Side-chain swaps in a nanobody against a DUF6922 protein

The target is a DUF6922 domain-containing protein from Chloroflexota: MAARNRSSHTSIPLAPNGLPASSDWLFPEYDFEKMTPKKHYSTIIERILERGRWDEINWLFDHYGEKQVKQWVRQHGFQGLSRRSFALWKLVLGIKRYRRPWWAKIDNAWPY

The starting nanobody, numbered sequentially rather than by an antibody scheme: EVQLVESGGGLVQAGGSLRLSCVASGIDIETRGMAWYRQPPGNERDWVATILFSLTFYADSVKGRFTVSRDNAKNTLYLQMNSLEPEDTATYYCWDVITDIWGQGTLVTVSS

Co-folded model of the target and the binder:
């Protein structure tokens, strides 16, 4: 990240587990207090990109870095994000090449 | 109604600089993701840069030479282009992530 990006505040309040304190609602199937950014990185990236607030998204890129988040979207975004969110993050991050299942390369438009 | 109007394009010699502007109406750009794309003559639209809150992202081909920023009081997105090269020749578009609205574009021609 450029130094100018880091001049803004990255001081979102964090829970003891290292995640934004505000983000527990994103992970209802988990015991939030037992989650860690290291162990649960894929789920954390997925949920914050899909439903996160702007300050949680800012934390996500600050914590994992642009390279790791962009790579996650390339590898997992097609299946892991809603169609709208994936389209959005492709454009925001300038992603042209990404992993698709073989069935997604077939015309899947229904006539109805 | 959302409108985006780009300006500041023109003819410039290689090594020169230009600043593009994108004036937004009908939206508040302060809290949004906005991006610059460019379309070289006879080619597909390529991503250039994105600003998302305090975060900025750049295509590898422009990193270190281009800077995206905004002036919230003027509701205007900027692209500062330095060390221009002939391959930067393109029509530059601004894009609003939320509304999926594009501007009409501004032509930048970089002569050798």
């Amino acid at each position: 990240m450029a130094a100018r990006n880091r001049s803004s505040h990255t001081s979102i309040p964090l829970a003891p587990n290292g995640l934004p304190a505000s983000s527990d609602w994103l992970f209802p199937e988990y015991d939030f207090e037992k989650m860690t950014p290291k162990k649960h990185y894929s789920t954390i990236i997925e949920r914050i990109l899909e439903r996160g607030r702007w300050d949680e998204i800012n934390w996500l890129f600050d914590h994992y870095g642009e390279k790791q988040v962009k790579q996650w979207v390339r590898q997992h975004g097609f299946q892991g994000l809603s169609r709208r969110s994936f389209a959005l993050w492709k454009l925001v991050l300038g992603i042209k090449r990404y992993r698709r299942p073989w069935w997604a390369k077939i015309d899947n438009a229904w006539p109805y | 109604e959302v409108q985006l109007v780009e300006s500041g394009g023109g003819l410039v010699q290689a090594g020169g600089s230009l600043r593009l502007s994108c004036v937004a109406s009908g939206i508040d750009i302060e809290t949004r993701g906005m991006a610059w794309y460019r379309q070289p003559p006879g080619n597909e639209r390529d991503w250039v840069a994105t600003i998302l809150f305090s975060l900025t992202f750049y295509a590898d081909s422009v990193k270190g030479r281009f800077t995206v920023s905004r002036d919230n009081a003027k509701n205007t997105l900027y692209l500062q282009m330095n060390s221009l090269e002939p391959e930067d020749t393109a029509t530059y578009y601004c894009w609003d992530v939320i509304t999926d609205i594009w501007g009409q574009g501004t032509l930048v021609t970089v002569s050798s």

Every structure and binding outcome here is computed, and none has been measured.

What happens when the nanobody takes Phe53Gly in CDR2 with Val97Ile and Ile98Thr in CDR3? Of the original residues, only Val97 steadily touches the target, at Leu88 and Val92.

Predicted binding is weaker, so the starting design stays. The variant cannot be placed on the target with confidence, leaving no contacts to show which swap is responsible.

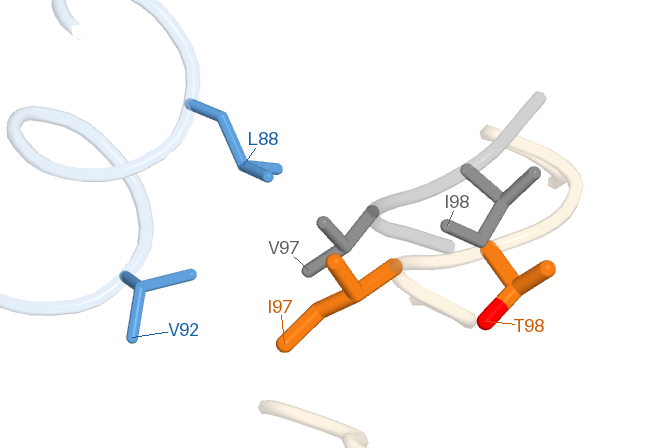
Val97Ile and Ile98Thr near target Leu88 and Val92, with old side chains gray, new ones orange and target residues blue. Dashes in these pictures mark polar contacts in a single prediction; only those that persist from model to model count as bonds in the text.

What if Val97Ile comes instead with Glu30Arg and Gly33Ile in CDR1? Val97 rests on target Leu88 and Val92, while Glu30 and Gly33 make no lasting contact.

The result is a far better predicted binder, and all three swaps carry forward. The nanobody shifts: Ile33 meets target Leu88, Ile97 lies against target Leu91, and Ser54 reaches target Trp54. Arg30 finds no steady partner, and binder Asp46 loses its salt bridge to target Lys96. Filling the space above a glycine with a hydrophobic side chain plausibly suits this nonpolar patch, though no swap can be credited alone.

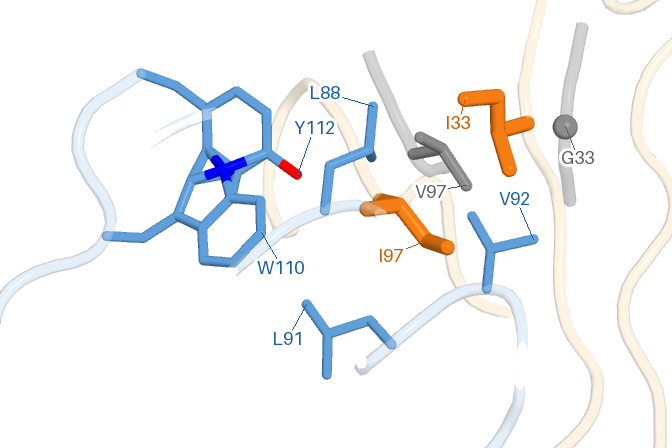
Val97Ile and Gly33Ile with target Leu88, Leu91, Val92, Trp110 and Tyr112.

How does this design respond to Thr50Lys and Phe53Trp in CDR2 plus Trp95Thr in CDR3? Thr50 sits against target Val92 and hydrogen-bonds to its backbone, Phe53 now leans on target Trp54, and Trp95 covers target Leu91.

Predicted binding is much weaker, and the swaps are dropped. No reliable bound arrangement emerges. A long, charged lysine may not fit where threonine did, and shrinking Trp95 may uncover the target's leucine, but the effects cannot be separated.

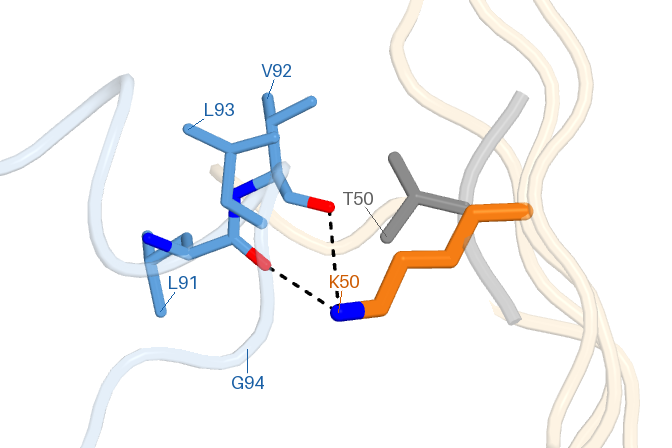
Thr50Lys beside target Leu91, Val92, Leu93 and Gly94.

What do Leu52Met and Phe53Gly do in CDR2? Leu52 lies against target Trp89, and Phe53 against target Trp54.

The pair is predicted to be helpful and joins the best design so far. Met52 touches both target tryptophans, while Gly53 only grazes Trp54. Binder Ile33 also gains contact with that tryptophan, and binder Ser54 leaves it to hydrogen-bond with target Asn58. Flexible methionine and the removal of a bulky ring may together let the loops settle more closely.

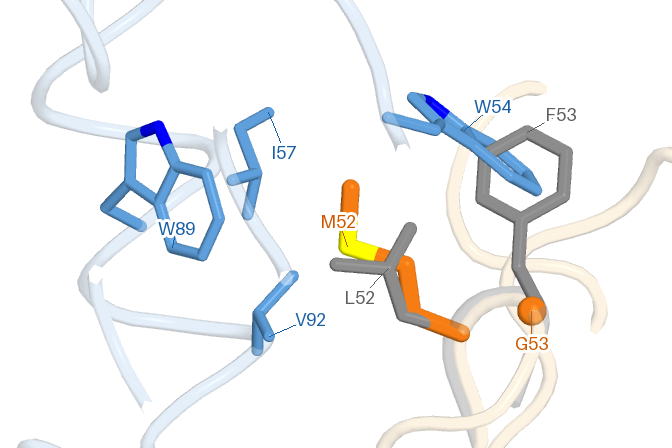
Leu52Met and Phe53Gly among target Trp54, Ile57, Trp89 and Val92.

What follows from Thr31Asp in CDR1 and Ile98Thr in CDR3? Thr31 just brushes target Trp54, and Ile98 has no steady partner on the target.

This is a far poorer predicted binder and is set aside. Neither new residue holds a contact. Binder Met52 gains target Val92, but Ile33 loses target Trp54 and Ser54 loses its bond to target Asn58. The harm therefore seems indirect, perhaps through altered loop shape.

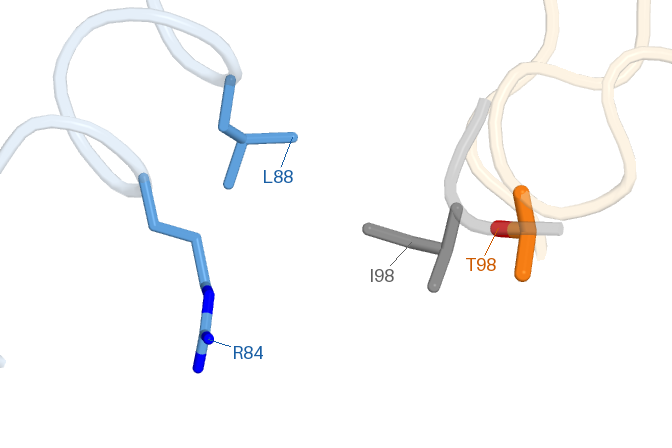
Ile98Thr with target Arg84 and Leu88.

And if Arg32His in CDR1 accompanies Thr31Asp and Ile98Thr? Like Thr31, Arg32 only skims target Trp54, while Ile98 makes no lasting contact.

Predicted binding again falls far below that of the best design so far. None of the new residues engages the target steadily, and the nanobody shifts. Its Asp46 regains the salt bridge with target Lys96 and Met52 reaches target Val92, but Ile33 leaves target Trp54. The salt bridge apparently cannot make up for the disturbed fit.

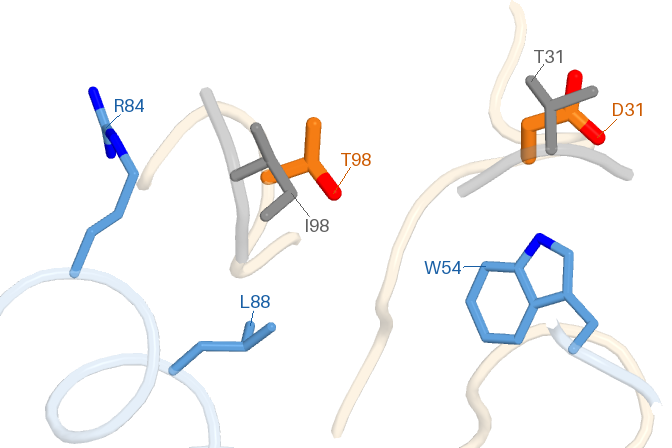
Ile98Thr and Thr31Asp with target Trp54, Arg84 and Leu88.

How do Thr31Asp and Arg32His fare with Ile98 left in place? Both replace residues that lightly touch target Trp54.

The pair is predicted to be harmful and is not kept. Both light contacts disappear, which may explain the cost. The drop is smaller than in the previous round, which differs only by Ile98Thr, so that swap appears to do damage of its own. Ile98 may support CDR3 from within the nanobody.

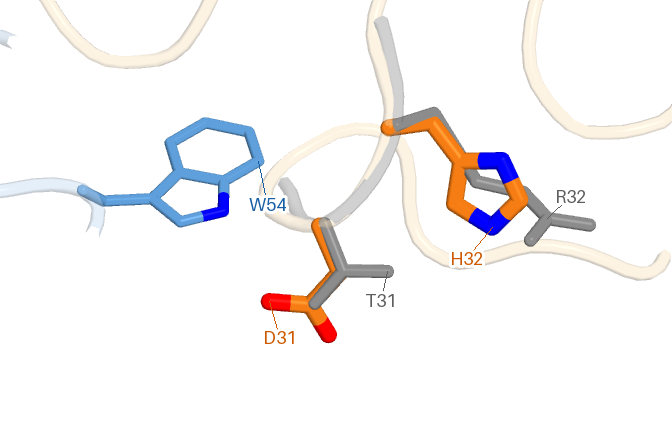
Thr31Asp and Arg32His beside target Trp54.

What about Thr31Asp with Thr99Asp in CDR3? Thr31 grazes target Trp54, and Thr99 has no stable contact.

Together they are predicted to be harmless but bring no gain, so the best design so far stands. Asp31 still grazes the tryptophan, and Asp99 has no steady partner. Both charges probably sit near enough to the edge of the interface to stay in water.

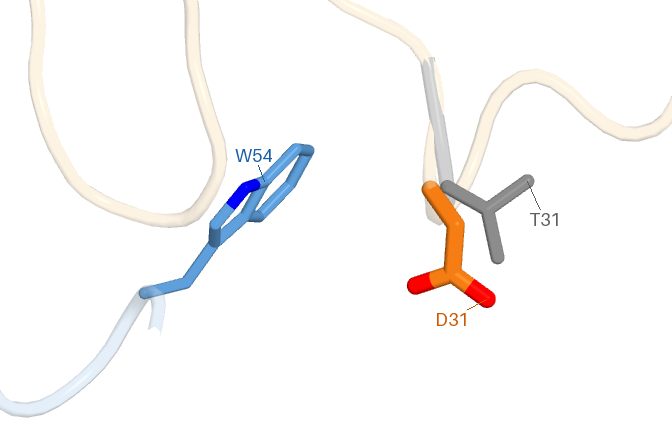
Thr31Asp near target Trp54, with the old binder laid onto the new pose.

What comes of Ser54Thr in CDR2 and Ile97Asp in CDR3? Ser54 hydrogen-bonds to target Asn58, and Ile97 presses against target Leu91.

Predicted binding is far weaker, and both swaps are discarded. The variant has no dependable placement on the target. Putting a charge against leucine is a likely cost, since aspartate would shed water without gaining a partner. Threonine keeps a hydroxyl, but its extra methyl could also crowd the site.

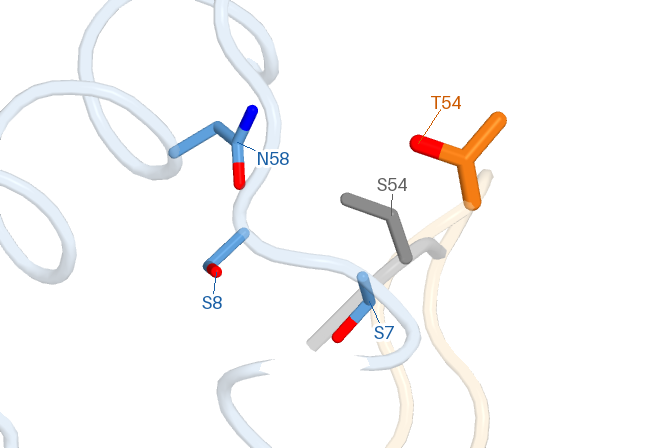
Ser54Thr with target Ser7, Ser8 and Asn58.

How does the design take Thr31Glu in CDR1 and Leu55Val in CDR2? Thr31 brushes target Trp54, while Leu55 spans target Ile57, Asn58 and Phe61 along a helix.

It becomes a much poorer predicted binder, and neither swap stays. Glu31 keeps the glancing contact, but Val55 reaches only target Asn58. Valine seems too short to cover the hydrophobic part of the helix, although the glutamate may contribute too.

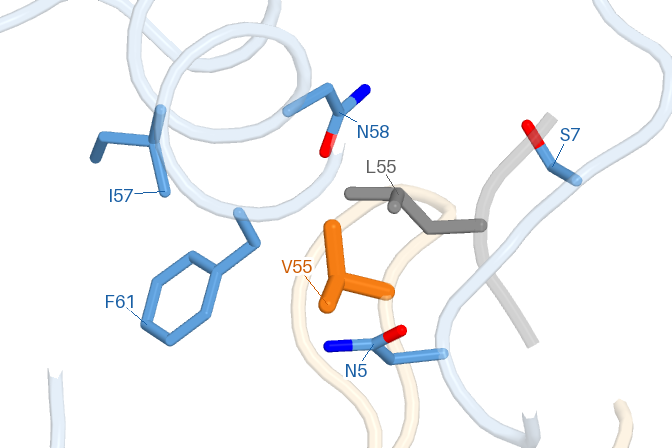
Leu55Val with target Asn5, Ser7, Ile57, Asn58 and Phe61.

What if CDR2 takes Gly53Phe and Leu55Asn? Gly53 scarcely meets target Trp54, and Leu55 covers target Ile57, Asn58 and Phe61.

The combination is predicted to be very harmful and is dropped. Phe53 settles on target Trp54 while binder Ile33 loses it. Asn55 touches and hydrogen-bonds to target Asn58 but gives up Ile57 and Phe61. Valine lost the same contacts, suggesting that hydrophobic coverage here is worth more than an added hydrogen bond, though the restored ring may share the blame.

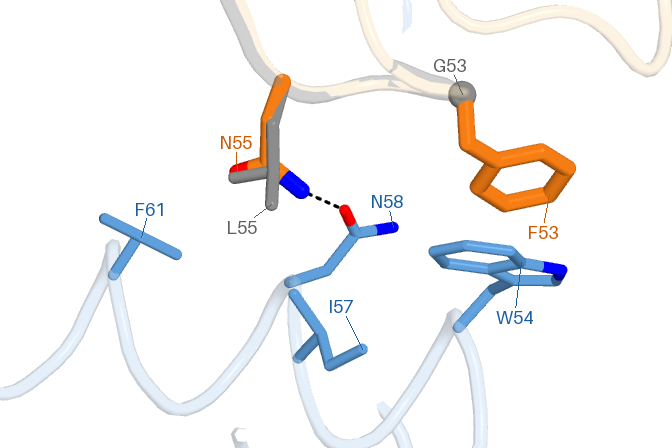
Leu55Asn and Gly53Phe with target Trp54, Ile57, Asn58 and Phe61, the old binder laid onto the new pose.

What is the effect of Met52Trp in CDR2 and Ile98Tyr in CDR3? Met52 bridges target Trp54 and Trp89, and Ile98 has no regular target contact.

Predicted binding weakens sharply, so the design stays as it is. Trp52 keeps both tryptophans and adds target Leu88 and Val92, while Tyr98 finds no steady partner. The nanobody shifts, taking Ile33 off target Trp54 and Leu88 and breaking the bond from Ser54 to target Asn58. The large ring may gain its contacts by displacing its neighbors, and replacing Ile98 may cost something as well.

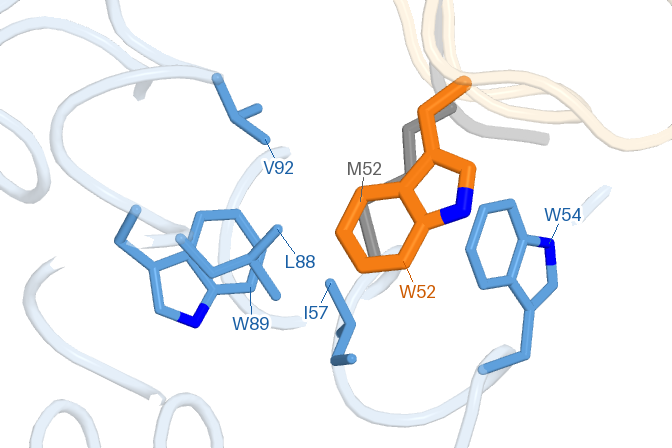
Met52Trp among target Trp54, Ile57, Leu88, Trp89 and Val92.

Where does pairing Thr31Asp with Ser54Gly lead? Thr31 skims target Trp54, and Ser54 supplies the CDR2 hydrogen bond to target Asn58.

It gives a far poorer predicted binder, which is not kept. Neither new residue holds a contact, although binder Met52 picks up target Val92. Since Asp31 is tolerated in one earlier pairing, suspicion falls on glycine, which removes the hydroxyl and may loosen the loop. This round does not isolate it, however.

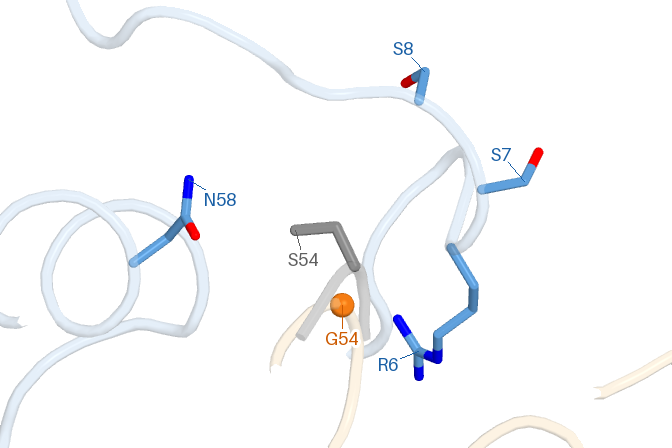
Ser54Gly with target Arg6, Ser7, Ser8 and Asn58.

How do Ile33Gly in CDR1 and Thr50Arg in CDR2 play out? Ile33 touches target Trp54, Leu88 and Val92, and Thr50 rests on that valine and bonds to its backbone.

They are predicted to be highly harmful and are left behind. No trustworthy complex is modelled. Glycine presumably leaves a hollow over the hydrophobic patch, while arginine, like lysine earlier, brings length and charge to a site that a small side chain occupied. Either could be enough.

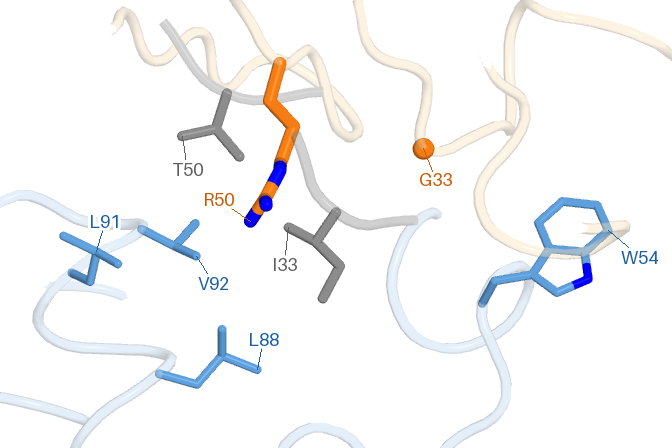
Thr50Arg and Ile33Gly with target Trp54, Leu88, Leu91 and Val92.

What happens when Ile29Val in CDR1 joins Thr31Asp and Ile98Thr? Neither isoleucine steadily touches the target, and Thr31 only brushes target Trp54.

Predicted binding is much weaker than for the best design so far. The new residues make no lasting contacts, and binder Met52 gains target Val92 as Ile33 loses target Trp54. This echoes the round with just Thr31Asp and Ile98Thr, so trimming position 29 appears to offer no rescue.

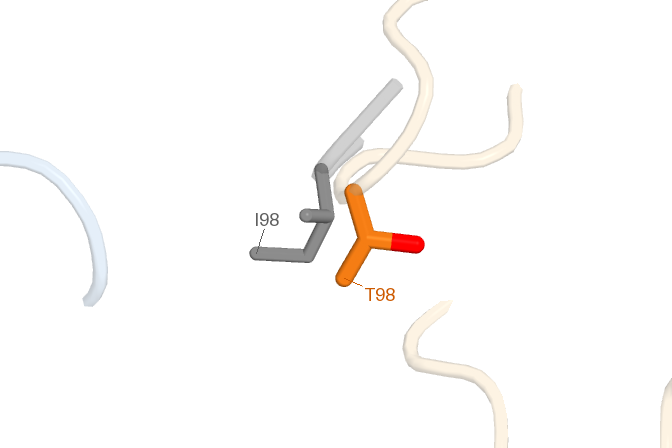
Ile98Thr with the old binder laid onto the new pose and no target residue close enough to draw.

What if Ile29Val and Ile98Thr come with Arg32His instead? Among the replaced residues, only Arg32 has even a glancing contact, with target Trp54.

This too is a far poorer predicted binder and is discarded. None of the new residues holds on to the target, though binder Asp46 pairs with target Lys96 again. The contacts do not explain so large a drop. Every variant carrying Ile98Thr has lost ground, which fits a structural role for the isoleucine.

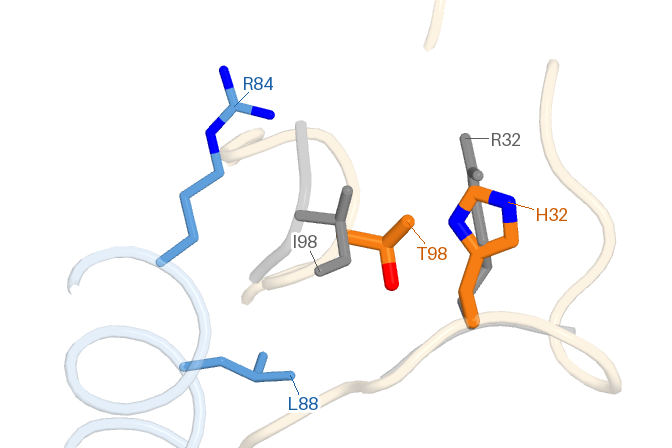
Ile98Thr and Arg32His with target Arg84 and Leu88.

How do Thr31Asp, Arg32His and Thr99Asp behave together? Thr31 and Arg32 graze target Trp54, while Thr99 lacks a steady partner.

Predicted binding is about unchanged, and the swaps are not adopted. Asp31 and His32 both keep a light touch on the tryptophan, and Asp99 makes no stable contact. Because the two CDR1 swaps are predicted to be harmful without it, Asp99 seems to offset their cost, by a route the contacts do not reveal.

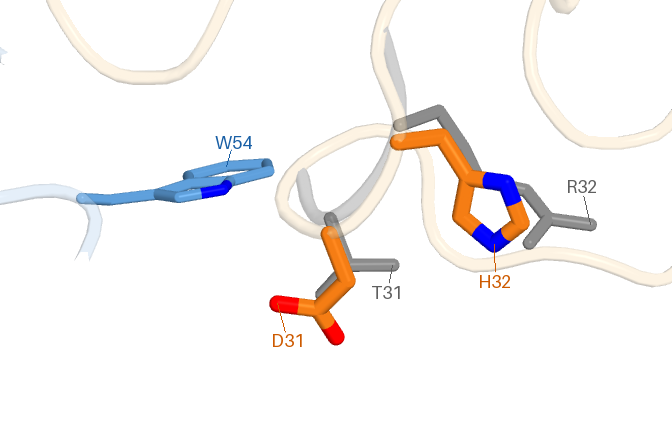
Thr31Asp and Arg32His next to target Trp54.

Which design comes out best overall? It carries Glu30Arg, Gly33Ile and Val97Ile from the second round and Leu52Met and Phe53Gly from the fourth. It is a far better predicted binder than the start, with a confidently modelled interface.

Its sequence: EVQLVESGGGLVQAGGSLRLSCVASGIDIRTRIMAWYRQPPGNERDWVATIMGSLTFYADSVKGRFTVSRDNAKNTLYLQMNSLEPEDTATYYCWDIITDIWGQGTLVTVSS

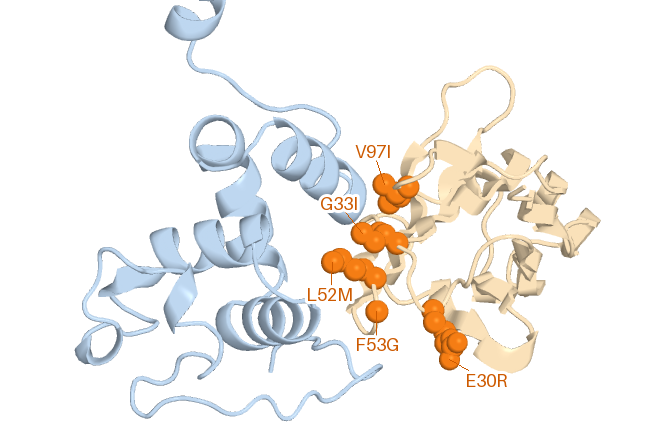
The whole final complex, with the target pale blue, the binder pale orange and side chains that differ from the start as orange spheres.

What, then, does this target want from a binder? The predictions favor well-fitted hydrophobic side chains across its helices. Binder Ile33 covers target Trp54, Leu88 and Val92, and a flexible Met52, with glycine beside it, spans target Trp54 and Trp89. Binder Leu55 has the reach for target Ile57 and Phe61, while Trp95 and Ile97 share target Leu91. Two aromatic residues, never varied, extend the surface: binder Trp47 on target Leu93 and Gly94, and binder Phe57 on target Phe61, Glu66, Val92 and Leu93.

The favored hydrogen bonds come from small hydroxyl-bearing residues, with binder Thr50 bonding to the backbone of target Val92 and binder Ser54 to target Asn58. The nanobody's framework Lys63 adds a salt bridge to target Glu66.

Since the swaps all come in groups, the cautions are inferences. On the binder, the predictions disfavor long charged residues at 50, tryptophan at 52, replacing serine at 54, shorter or polar residues at 55, a return to glycine at 33, a small residue at 95 and a negative charge at 97. They also favor keeping Ile98, even though it makes no steady contact with the target.